Interviewer: The site on this DUF3788 family protein from Rhodospirillales combines loops rich in lysine and arginine with helices bearing hydrophobic and acidic side chains. How does one antibody Fv accommodate both kinds of surface?

The target sequence is MALFSSADDKNESAAAPVDPAWVRSAKGHFNRLIYLEPDEIGLSGQGGVYVIWHKGVRPQWLYAGSTGDLGRTLVQALDNEDIYSYEPRGGLWCTWSFIRPEYRDGAVLYLRRLLKTVIPPHPGDEIDENKVQPVPVLPPG

The starting Fv is VH: QVQLKESGPGILQPSQTLSLTCSFSGFDEEDYGTGVSWIRQPSGKGLEWLAHIDVDDEEDYNPSLKSRLKISKDTSNNQVFLKITSVDTADTATYYCVQEGDDYWGQGTSVTVSS VL: DIVLTQSPGSLAVSLGQRATISCRASESLLYAKHNFLHWYQQKPGQPPKLLIYRASNRASGIPDRFSGSGSRTDFTLTINPVEADDVATYYCQQSRRIQITFGAGTKLEIK

Folding the sequences together gives this model.
Amino acid sequence: MALFSSADDKNESAAAPVDPAWVRSAKGHFNRLIYLEPDEIGLSGQGGVYVIWHKGVRPQWLYAGSTGDLGRTLVQALDNEDIYSYEPRGGLWCTWSFIRPEYRDGAVLYLRRLLKTVIPPHPGDEIDENKVQPVPVLPPG
Amino acid sequence: QVQLKESGPGILQPSQTLSLTCSFSGFDEEDYGTGVSWIRQPSGKGLEWLAHIDVDDEEDYNPSLKSRLKISKDTSNNQVFLKITSVDTADTATYYCVQEGDDYWGQGTSVTVSS
Amino acid sequence: DIVLTQSPGSLAVSLGQRATISCRASESLLYAKHNFLHWYQQKPGQPPKLLIYRASNRASGIPDRFSGSGSRTDFTLTINPVEADDVATYYCQQSRRIQITFGAGTKLEIK
């Protein structure tokens, strides 16, 4: 092995996950969910993929999903007590990407596997892994 | 059990810089909170928020006092600091640090700016 | 800044009667289904103690004679019945924004 460079590793870096341009605040930080102002930042009615996590002593990725309305969906996440219960653990943080509709399920499937999100898909938010190809995307951060 | 404890100079003179330390300990690994604020209260008066520092080191200040305030932290020692420059007698108060999230207040430290 | 206007500034109530303290916010404190308005009790020489969080939820160990109500901009703390141990100053506080603010306080006394 020391005699060979892995050309497949180098070639697979050309197929590396795409940067979905996860949105940050004007100060360059990710948004805290409870302070998000969707209407002020033009988020209402915009579709895409979103990720929610907490920053306690042991940070965890909480949920990844897609929606046709990021503004409504992110605010409504606070109504889910399984998610909201993490707010005291370093706060709930979020980001999103305006990924095109045809890639959303694949990106969400990939993210759920990669991040090992701790909250299972909401009813109706499940992804049929037999029909959906994962779309490799870089995680937030 | 989470504990916050403020410490400061007790007494200082006008024009000096007030330096305050908040030391925190006893966190349950899962209940760390989201950030630390400094709040002050002059004797017999109401509560005034001064500054906040979050887990990402983002600093926020009371706009009326911003030019005189600096908040910082030392995560390796579980400490948060507040400096107030150019103090005068109006800065005489009890100073509290507060852990956001679980609403843990320190017991307060009394600061007197003698005329 | 979100301004919180408490009324009255002071209140004298007989033991066993009801005390009502009002807090009005200059902006709505509602976000999702939550109102980010909290009530604190402060006795002399002590830090403030949380009574009610998110408008209507009692903090741990707080007796049910303390209750909170209201939504958006208008909030009420009710103490019923008032006991001697309730002599204190009461503050409302908002956390809808990171720049938290407090009401000016309401001093409760026993007649």

Designer: The structures here are computed, so every effect on binding is a prediction rather than a measurement. HC and LC mark the binder's heavy and light chains, each numbered sequentially. At the start, HC mostly faces the basic loops and LC the helices. Each trial is compared with the parent sequence, the best design up to that point.

Interviewer: Does HC D56S/LC I98Y reduce binding to the target?

Designer: Yes, it reduces predicted binding. HC Asp56 in CDR-H2 forms a salt bridge with target Lys55, where serine offers only a hydrogen bond. In CDR-L3, LC Tyr98 rests against target Tyr35 as isoleucine does, but HC Glu100 loses its hydrogen bond to that tyrosine. The missing charge pair may matter, though the two edits cannot be separated.

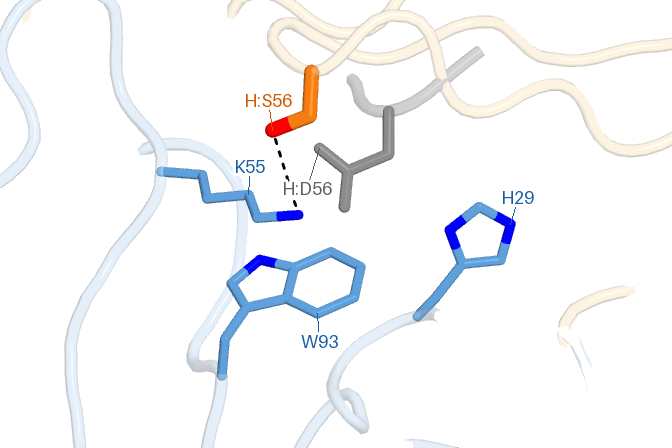
HC D56S is shown near target His29, Lys55 and Trp93, with the old side chain gray, the new one orange and target residues blue. Throughout, dashed lines are the polar contacts of just the one model drawn; a bond that most other predictions lack is treated as absent in the text.

Interviewer: Is HC T34N a gain-of-affinity substitution?

Designer: No, predicted affinity is essentially unchanged, so the parent sequence stays. This CDR-H1 threonine hydrogen-bonds to target Arg32 and lies against it and Gly90. Asparagine bonds instead to the backbone of target Pro88 and Gly90, while HC Glu100 loses its bond to target Tyr35. The gains and losses seem to cancel.

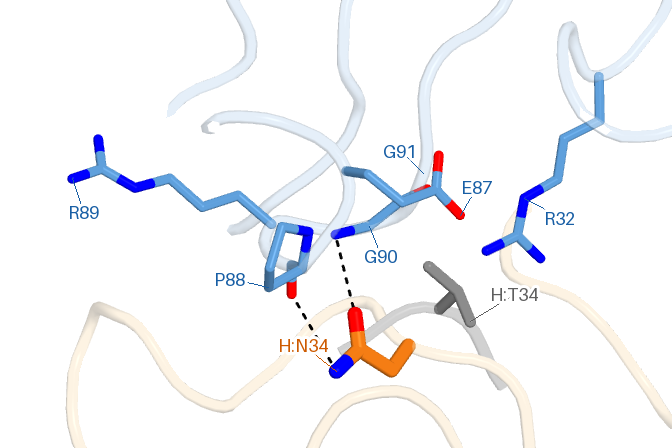
HC T34N is shown with target Arg32, Pro88 and Gly90.

Interviewer: Does LC Y31S improve binding to the target?

Designer: No, it makes predicted binding far worse. LC Tyr31 in CDR-L1 hydrogen-bonds to the backbone of target Leu33 and Leu36 and nestles among Ile34, Leu36, Val75 and Leu78. Serine may be too short to reach this surface, but the variant has no reliable modelled placement to confirm that.

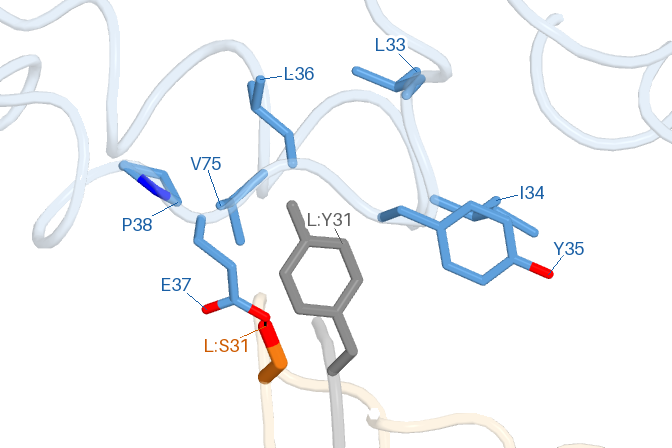
LC Y31S is shown with target Leu33, Ile34, Leu36 and Val75.

Interviewer: What does LC R97F do to affinity for the target?

Designer: It sharply reduces predicted affinity. LC Arg97 in CDR-L3 only grazes target Tyr35, and with phenylalanine the binder's position becomes uncertain. The contacts do not explain so large a loss.

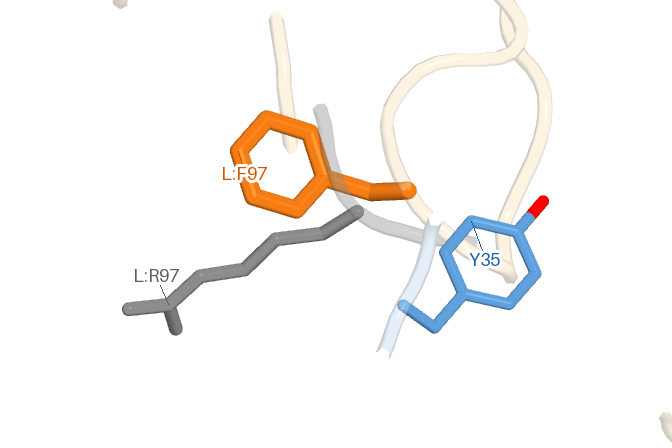
LC R97F is shown with target Tyr35.

Interviewer: Does LC R96K do anything to binding at all?

Designer: Yes, it greatly weakens predicted binding. LC Arg96, also in CDR-L3, forms a salt bridge with target Glu37, and the lysine variant yields no dependable complex. Since the charge is preserved, arginine's longer reach and its flat guanidinium group, which can donate several hydrogen bonds, may be what counts.

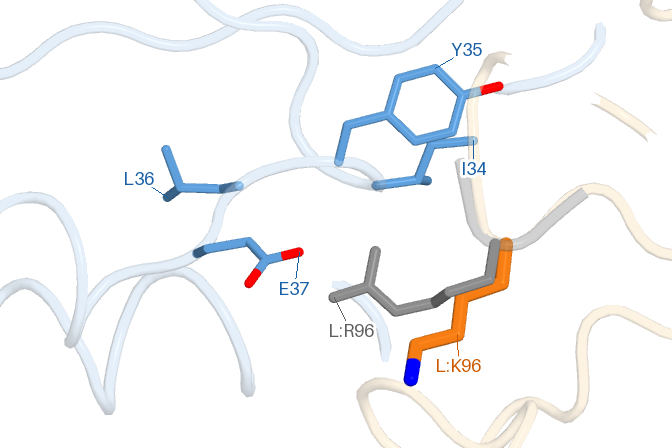
LC R96K is shown with target Tyr35 and Glu37.

Interviewer: Does LC R54E reduce binding?

Designer: No, it increases predicted binding and joins the parent sequence. Both residues at this CDR-L2 position lie against target Tyr84 and hydrogen-bond to it. Elsewhere, HC Thr34 loses packing with target Arg32 and Gly90, as does HC Val55 with target Trp93. The contacts do not account for the gain, though negative charge may better suit a site with so many basic residues.

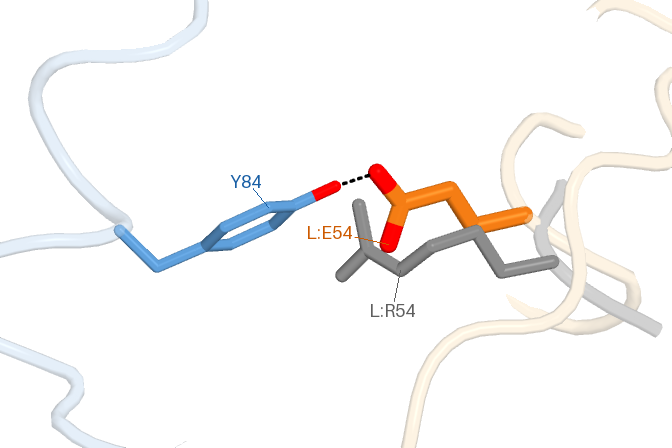
LC R54E is shown with target Tyr84.

Interviewer: Is HC D102Y/LC Y31N a gain-of-affinity pair?

Designer: Yes, predicted affinity improves, and both edits carry forward. HC position 102 in CDR-H3 makes no lasting target contact with either side chain. LC Asn31 gives up tyrosine's packing against target Ile34, Val75 and Leu78, and hydrogen-bonds to the backbone of Ile34 instead of Leu36. Next door, LC Ala32 gains contact with target Val75. An amide might reach backbone that serine cannot, but neither edit is tested alone, so the credit belongs to the pair.

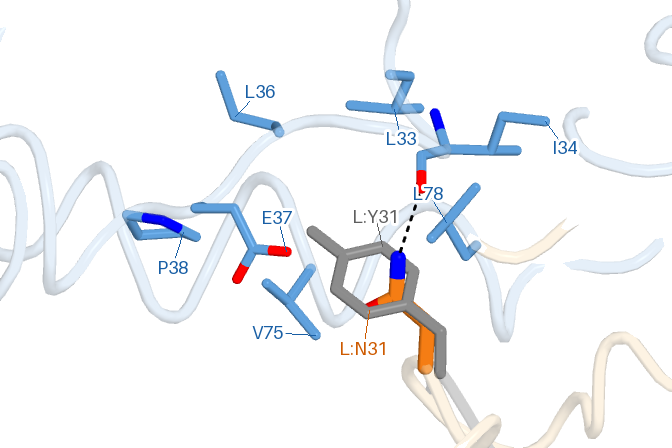
LC Y31N is shown with target Ile34, Leu36, Val75 and Leu78.

Interviewer: Does HC G33A improve binding?

Designer: No, it is predicted to be roughly neutral and is not kept. In CDR-H1, glycine just brushes target Lys55 and Gly90, while alanine settles against Gly90. There seems to be room for a methyl group, but little reward.

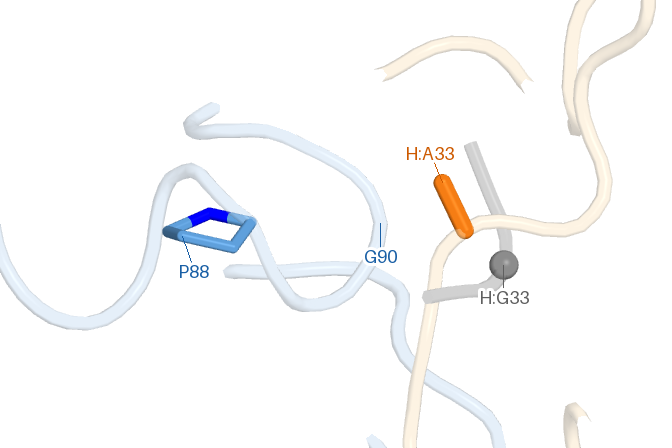
HC G33A is shown with target Pro88 and Gly90.

Interviewer: What does HC T34Q do to affinity?

Designer: It leaves predicted affinity about the same, and threonine stays. HC Thr34 now rests on target Gly90, whereas the longer glutamine meets target Val57, and LC Ala32 loses contact with target Val75. This looks like a swap of contacts with no net benefit.

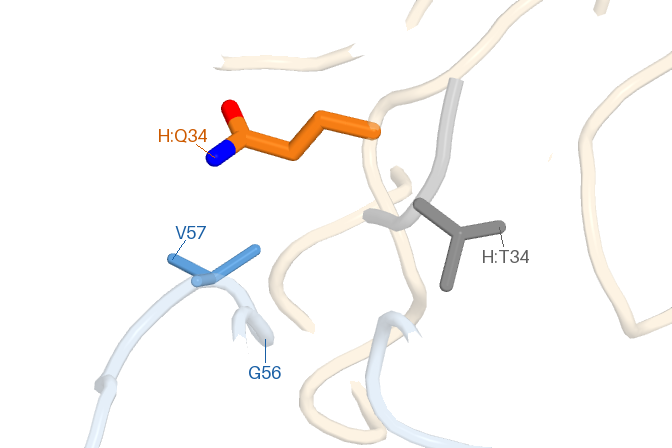
HC T34Q is shown with target Gly56 and Val57, with the old binder overlaid on the new pose.

Interviewer: Does HC T34P do anything to binding at all?

Designer: Not really, the prediction is neutral and the parent sequence stands. Proline gives up the contact with target Gly90 and only skims Lys55 and Gly56. With asparagine, glutamine and proline all tolerated, this side chain probably contributes little.

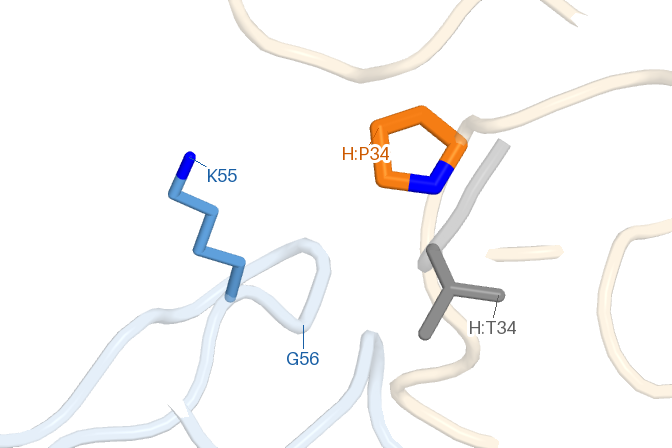
HC T34P is shown with target Lys55 and Gly56, with the old binder overlaid on the new pose.

Interviewer: Does LC A32S reduce binding?

Designer: Yes, predicted binding falls steeply. The methyl of LC Ala32 in CDR-L1 sits against target Val75 and Leu78. Serine keeps Leu78 and adds a hydrogen bond to target Asp79, but loses Val75. A hydroxyl is costly to strip of water beside hydrophobic groups, and the new bond may not repay that cost.

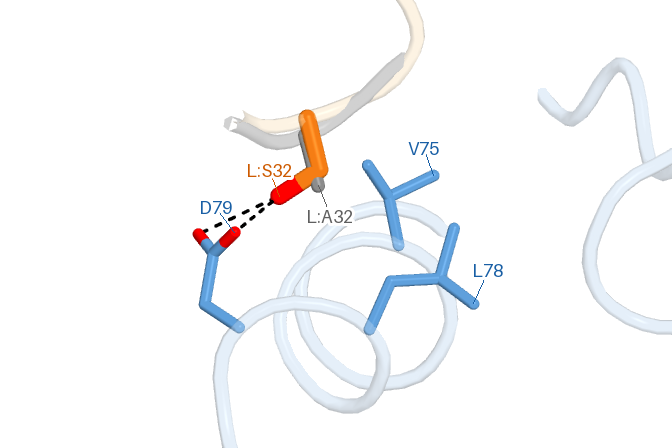
LC A32S is shown with target Val75, Leu78 and Asp79.

Interviewer: Is LC F36H a gain-of-affinity substitution?

Designer: No, it greatly reduces predicted affinity. LC Phe36 in CDR-L1 presses against target Ile34. Histidine loses that contact and only grazes target Tyr84, while LC Ala32 slips off target Val75. The smaller, more polar ring is probably a poor partner for isoleucine.

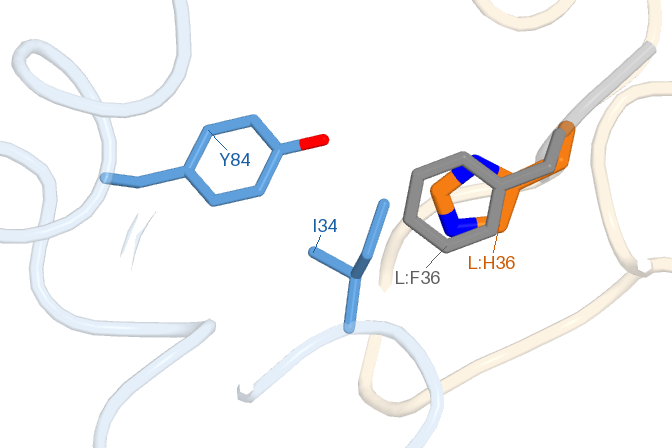
LC F36H is shown with target Ile34 and Tyr84.

Interviewer: Does HC E29L improve binding?

Designer: No, it makes predicted binding worse. HC Glu29 in CDR-H1 lies along target Arg58 and forms a salt bridge with it. Leucine finds no stable partner, and HC Val55 loses contact with target Lys55. Removing an acid beside this basic loop is the likely cost.

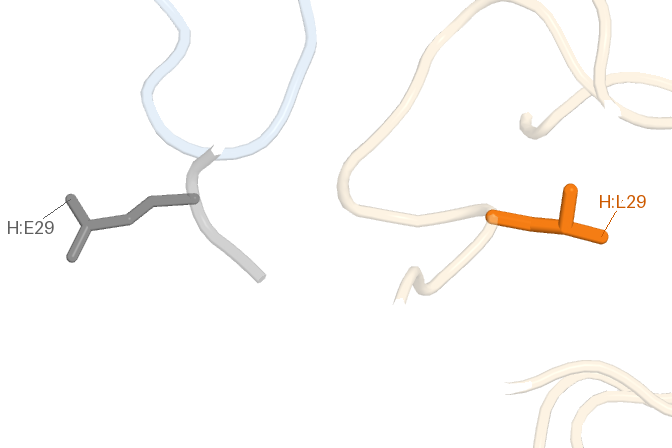
HC E29L is shown with the old binder overlaid on the new pose and no target residue near enough to draw.

Interviewer: What does HC G33A/HC E58R do to affinity?

Designer: It reduces predicted affinity severely. HC Glu58 in CDR-H2 contacts target Lys27 and His29, forming a salt bridge with the lysine. Arginine keeps only His29. HC position 33 makes just glancing contact before and after. Because HC G33A alone is neutral in this same parent sequence, the charge reversal is the likely cause, perhaps through repulsion from target Lys27.

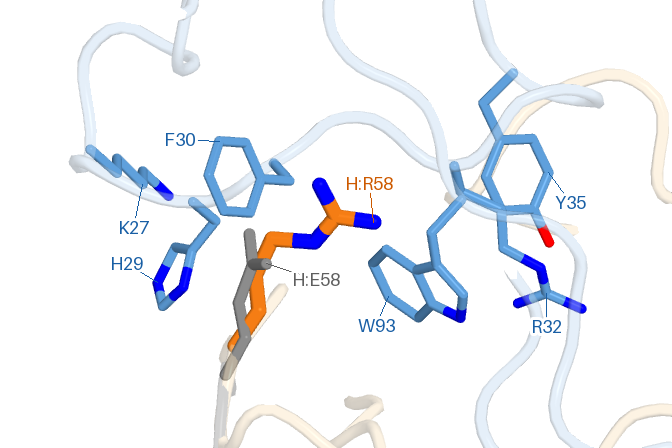
HC E58R is shown with target Lys27, His29 and Arg32.

Interviewer: Does HC Y32K do anything to binding at all?

Designer: Yes, it strengthens predicted binding and enters the parent sequence. The CDR-H1 tyrosine leans on target Pro88, whereas lysine makes a backbone-to-backbone hydrogen bond with target Val57. HC Glu100 also loses its salt bridge to target Arg32. Since the new bond uses main-chain atoms, the benefit may come from how the loop sits more than from lysine's charge.

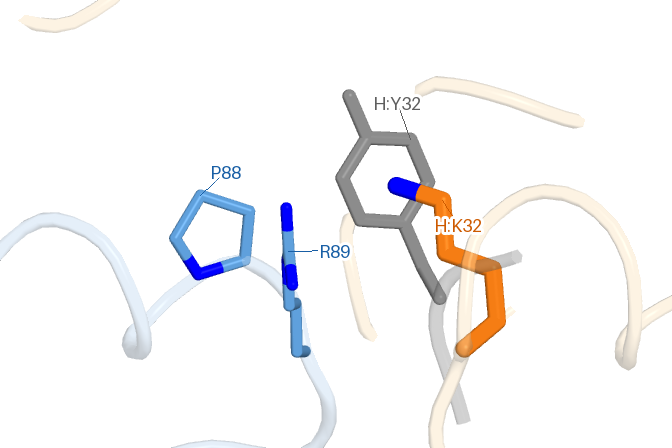
HC Y32K is shown with target Pro88 and Arg89.

Interviewer: Does LC S95H reduce binding?

Designer: No, predicted binding holds, though the edit is not kept. LC Ser95 in CDR-L3 hardly reaches target Tyr35. Histidine hydrogen-bonds to it, and HC Lys32 gains a bond to the backbone of target Pro88. These bonds may merely replace ones made with water.

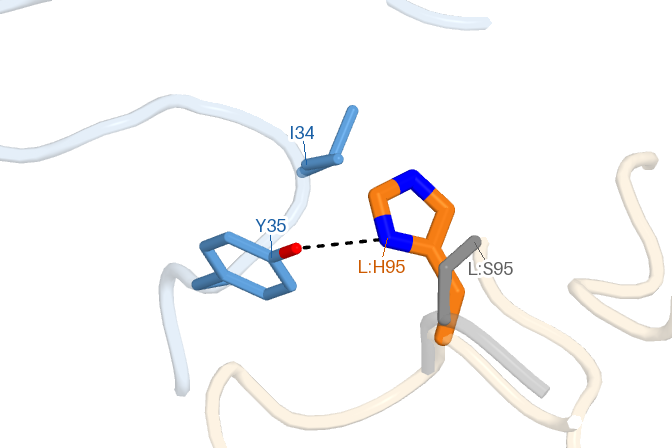
LC S95H is shown with target Ile34 and Tyr35.

Interviewer: Which design comes out best overall?

Designer: The one carrying HC Y32K/HC D102Y/LC Y31N/LC R54E. It is predicted to bind far better than the starting Fv, and its interface is modelled with confidence.

Its sequence is VH: QVQLKESGPGILQPSQTLSLTCSFSGFDEEDKGTGVSWIRQPSGKGLEWLAHIDVDDEEDYNPSLKSRLKISKDTSNNQVFLKITSVDTADTATYYCVQEGYDYWGQGTSVTVSS VL: DIVLTQSPGSLAVSLGQRATISCRASESLLNAKHNFLHWYQQKPGQPPKLLIYEASNRASGIPDRFSGSGSRTDFTLTINPVEADDVATYYCQQSRRIQITFGAGTKLEIK

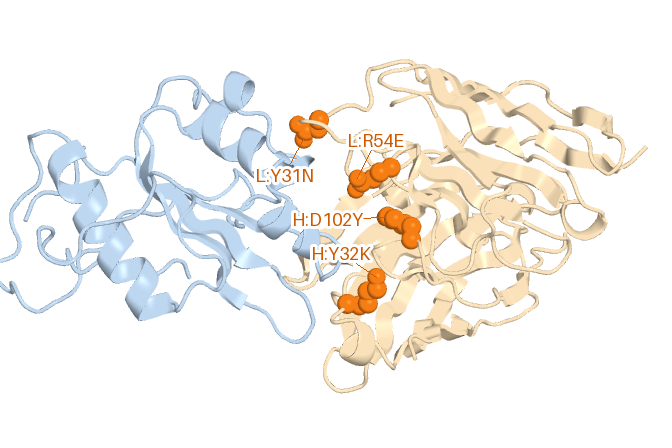
The whole final complex is shown with the target pale blue, the binder pale orange and side chains that differ from the start as orange spheres.

Interviewer: What does this target want from a binder?

Designer: On the helices, the predictions favor a small nonpolar residue at LC 32 against target Leu78 and a hydrophobic ring at LC 36 against target Ile34. Around them, LC Lys33 meets target Asp79 and Glu81, LC His34 and Glu54 meet target Tyr84, and LC Ile98 covers target Tyr35. LC Asn31, bonded to target backbone, is favored in company with HC Tyr102.

On the loops, they favor arginine at LC 96 for target Glu37, and acids at HC 56 and 58 for target Lys55 and Lys27. HC Asp28, Asp31 and Lys32 engage the stretch around target Val57 and Arg58, partly through backbone hydrogen bonds, while HC 33 and 34 tolerate the single edits tried.

The predictions argue against serine at LC 31 or 32, histidine at LC 36, lysine at LC 96, phenylalanine at LC 97, leucine at HC 29 and probably positive charge at HC 58. At this site, even an edit that looks conservative can carry a large predicted cost.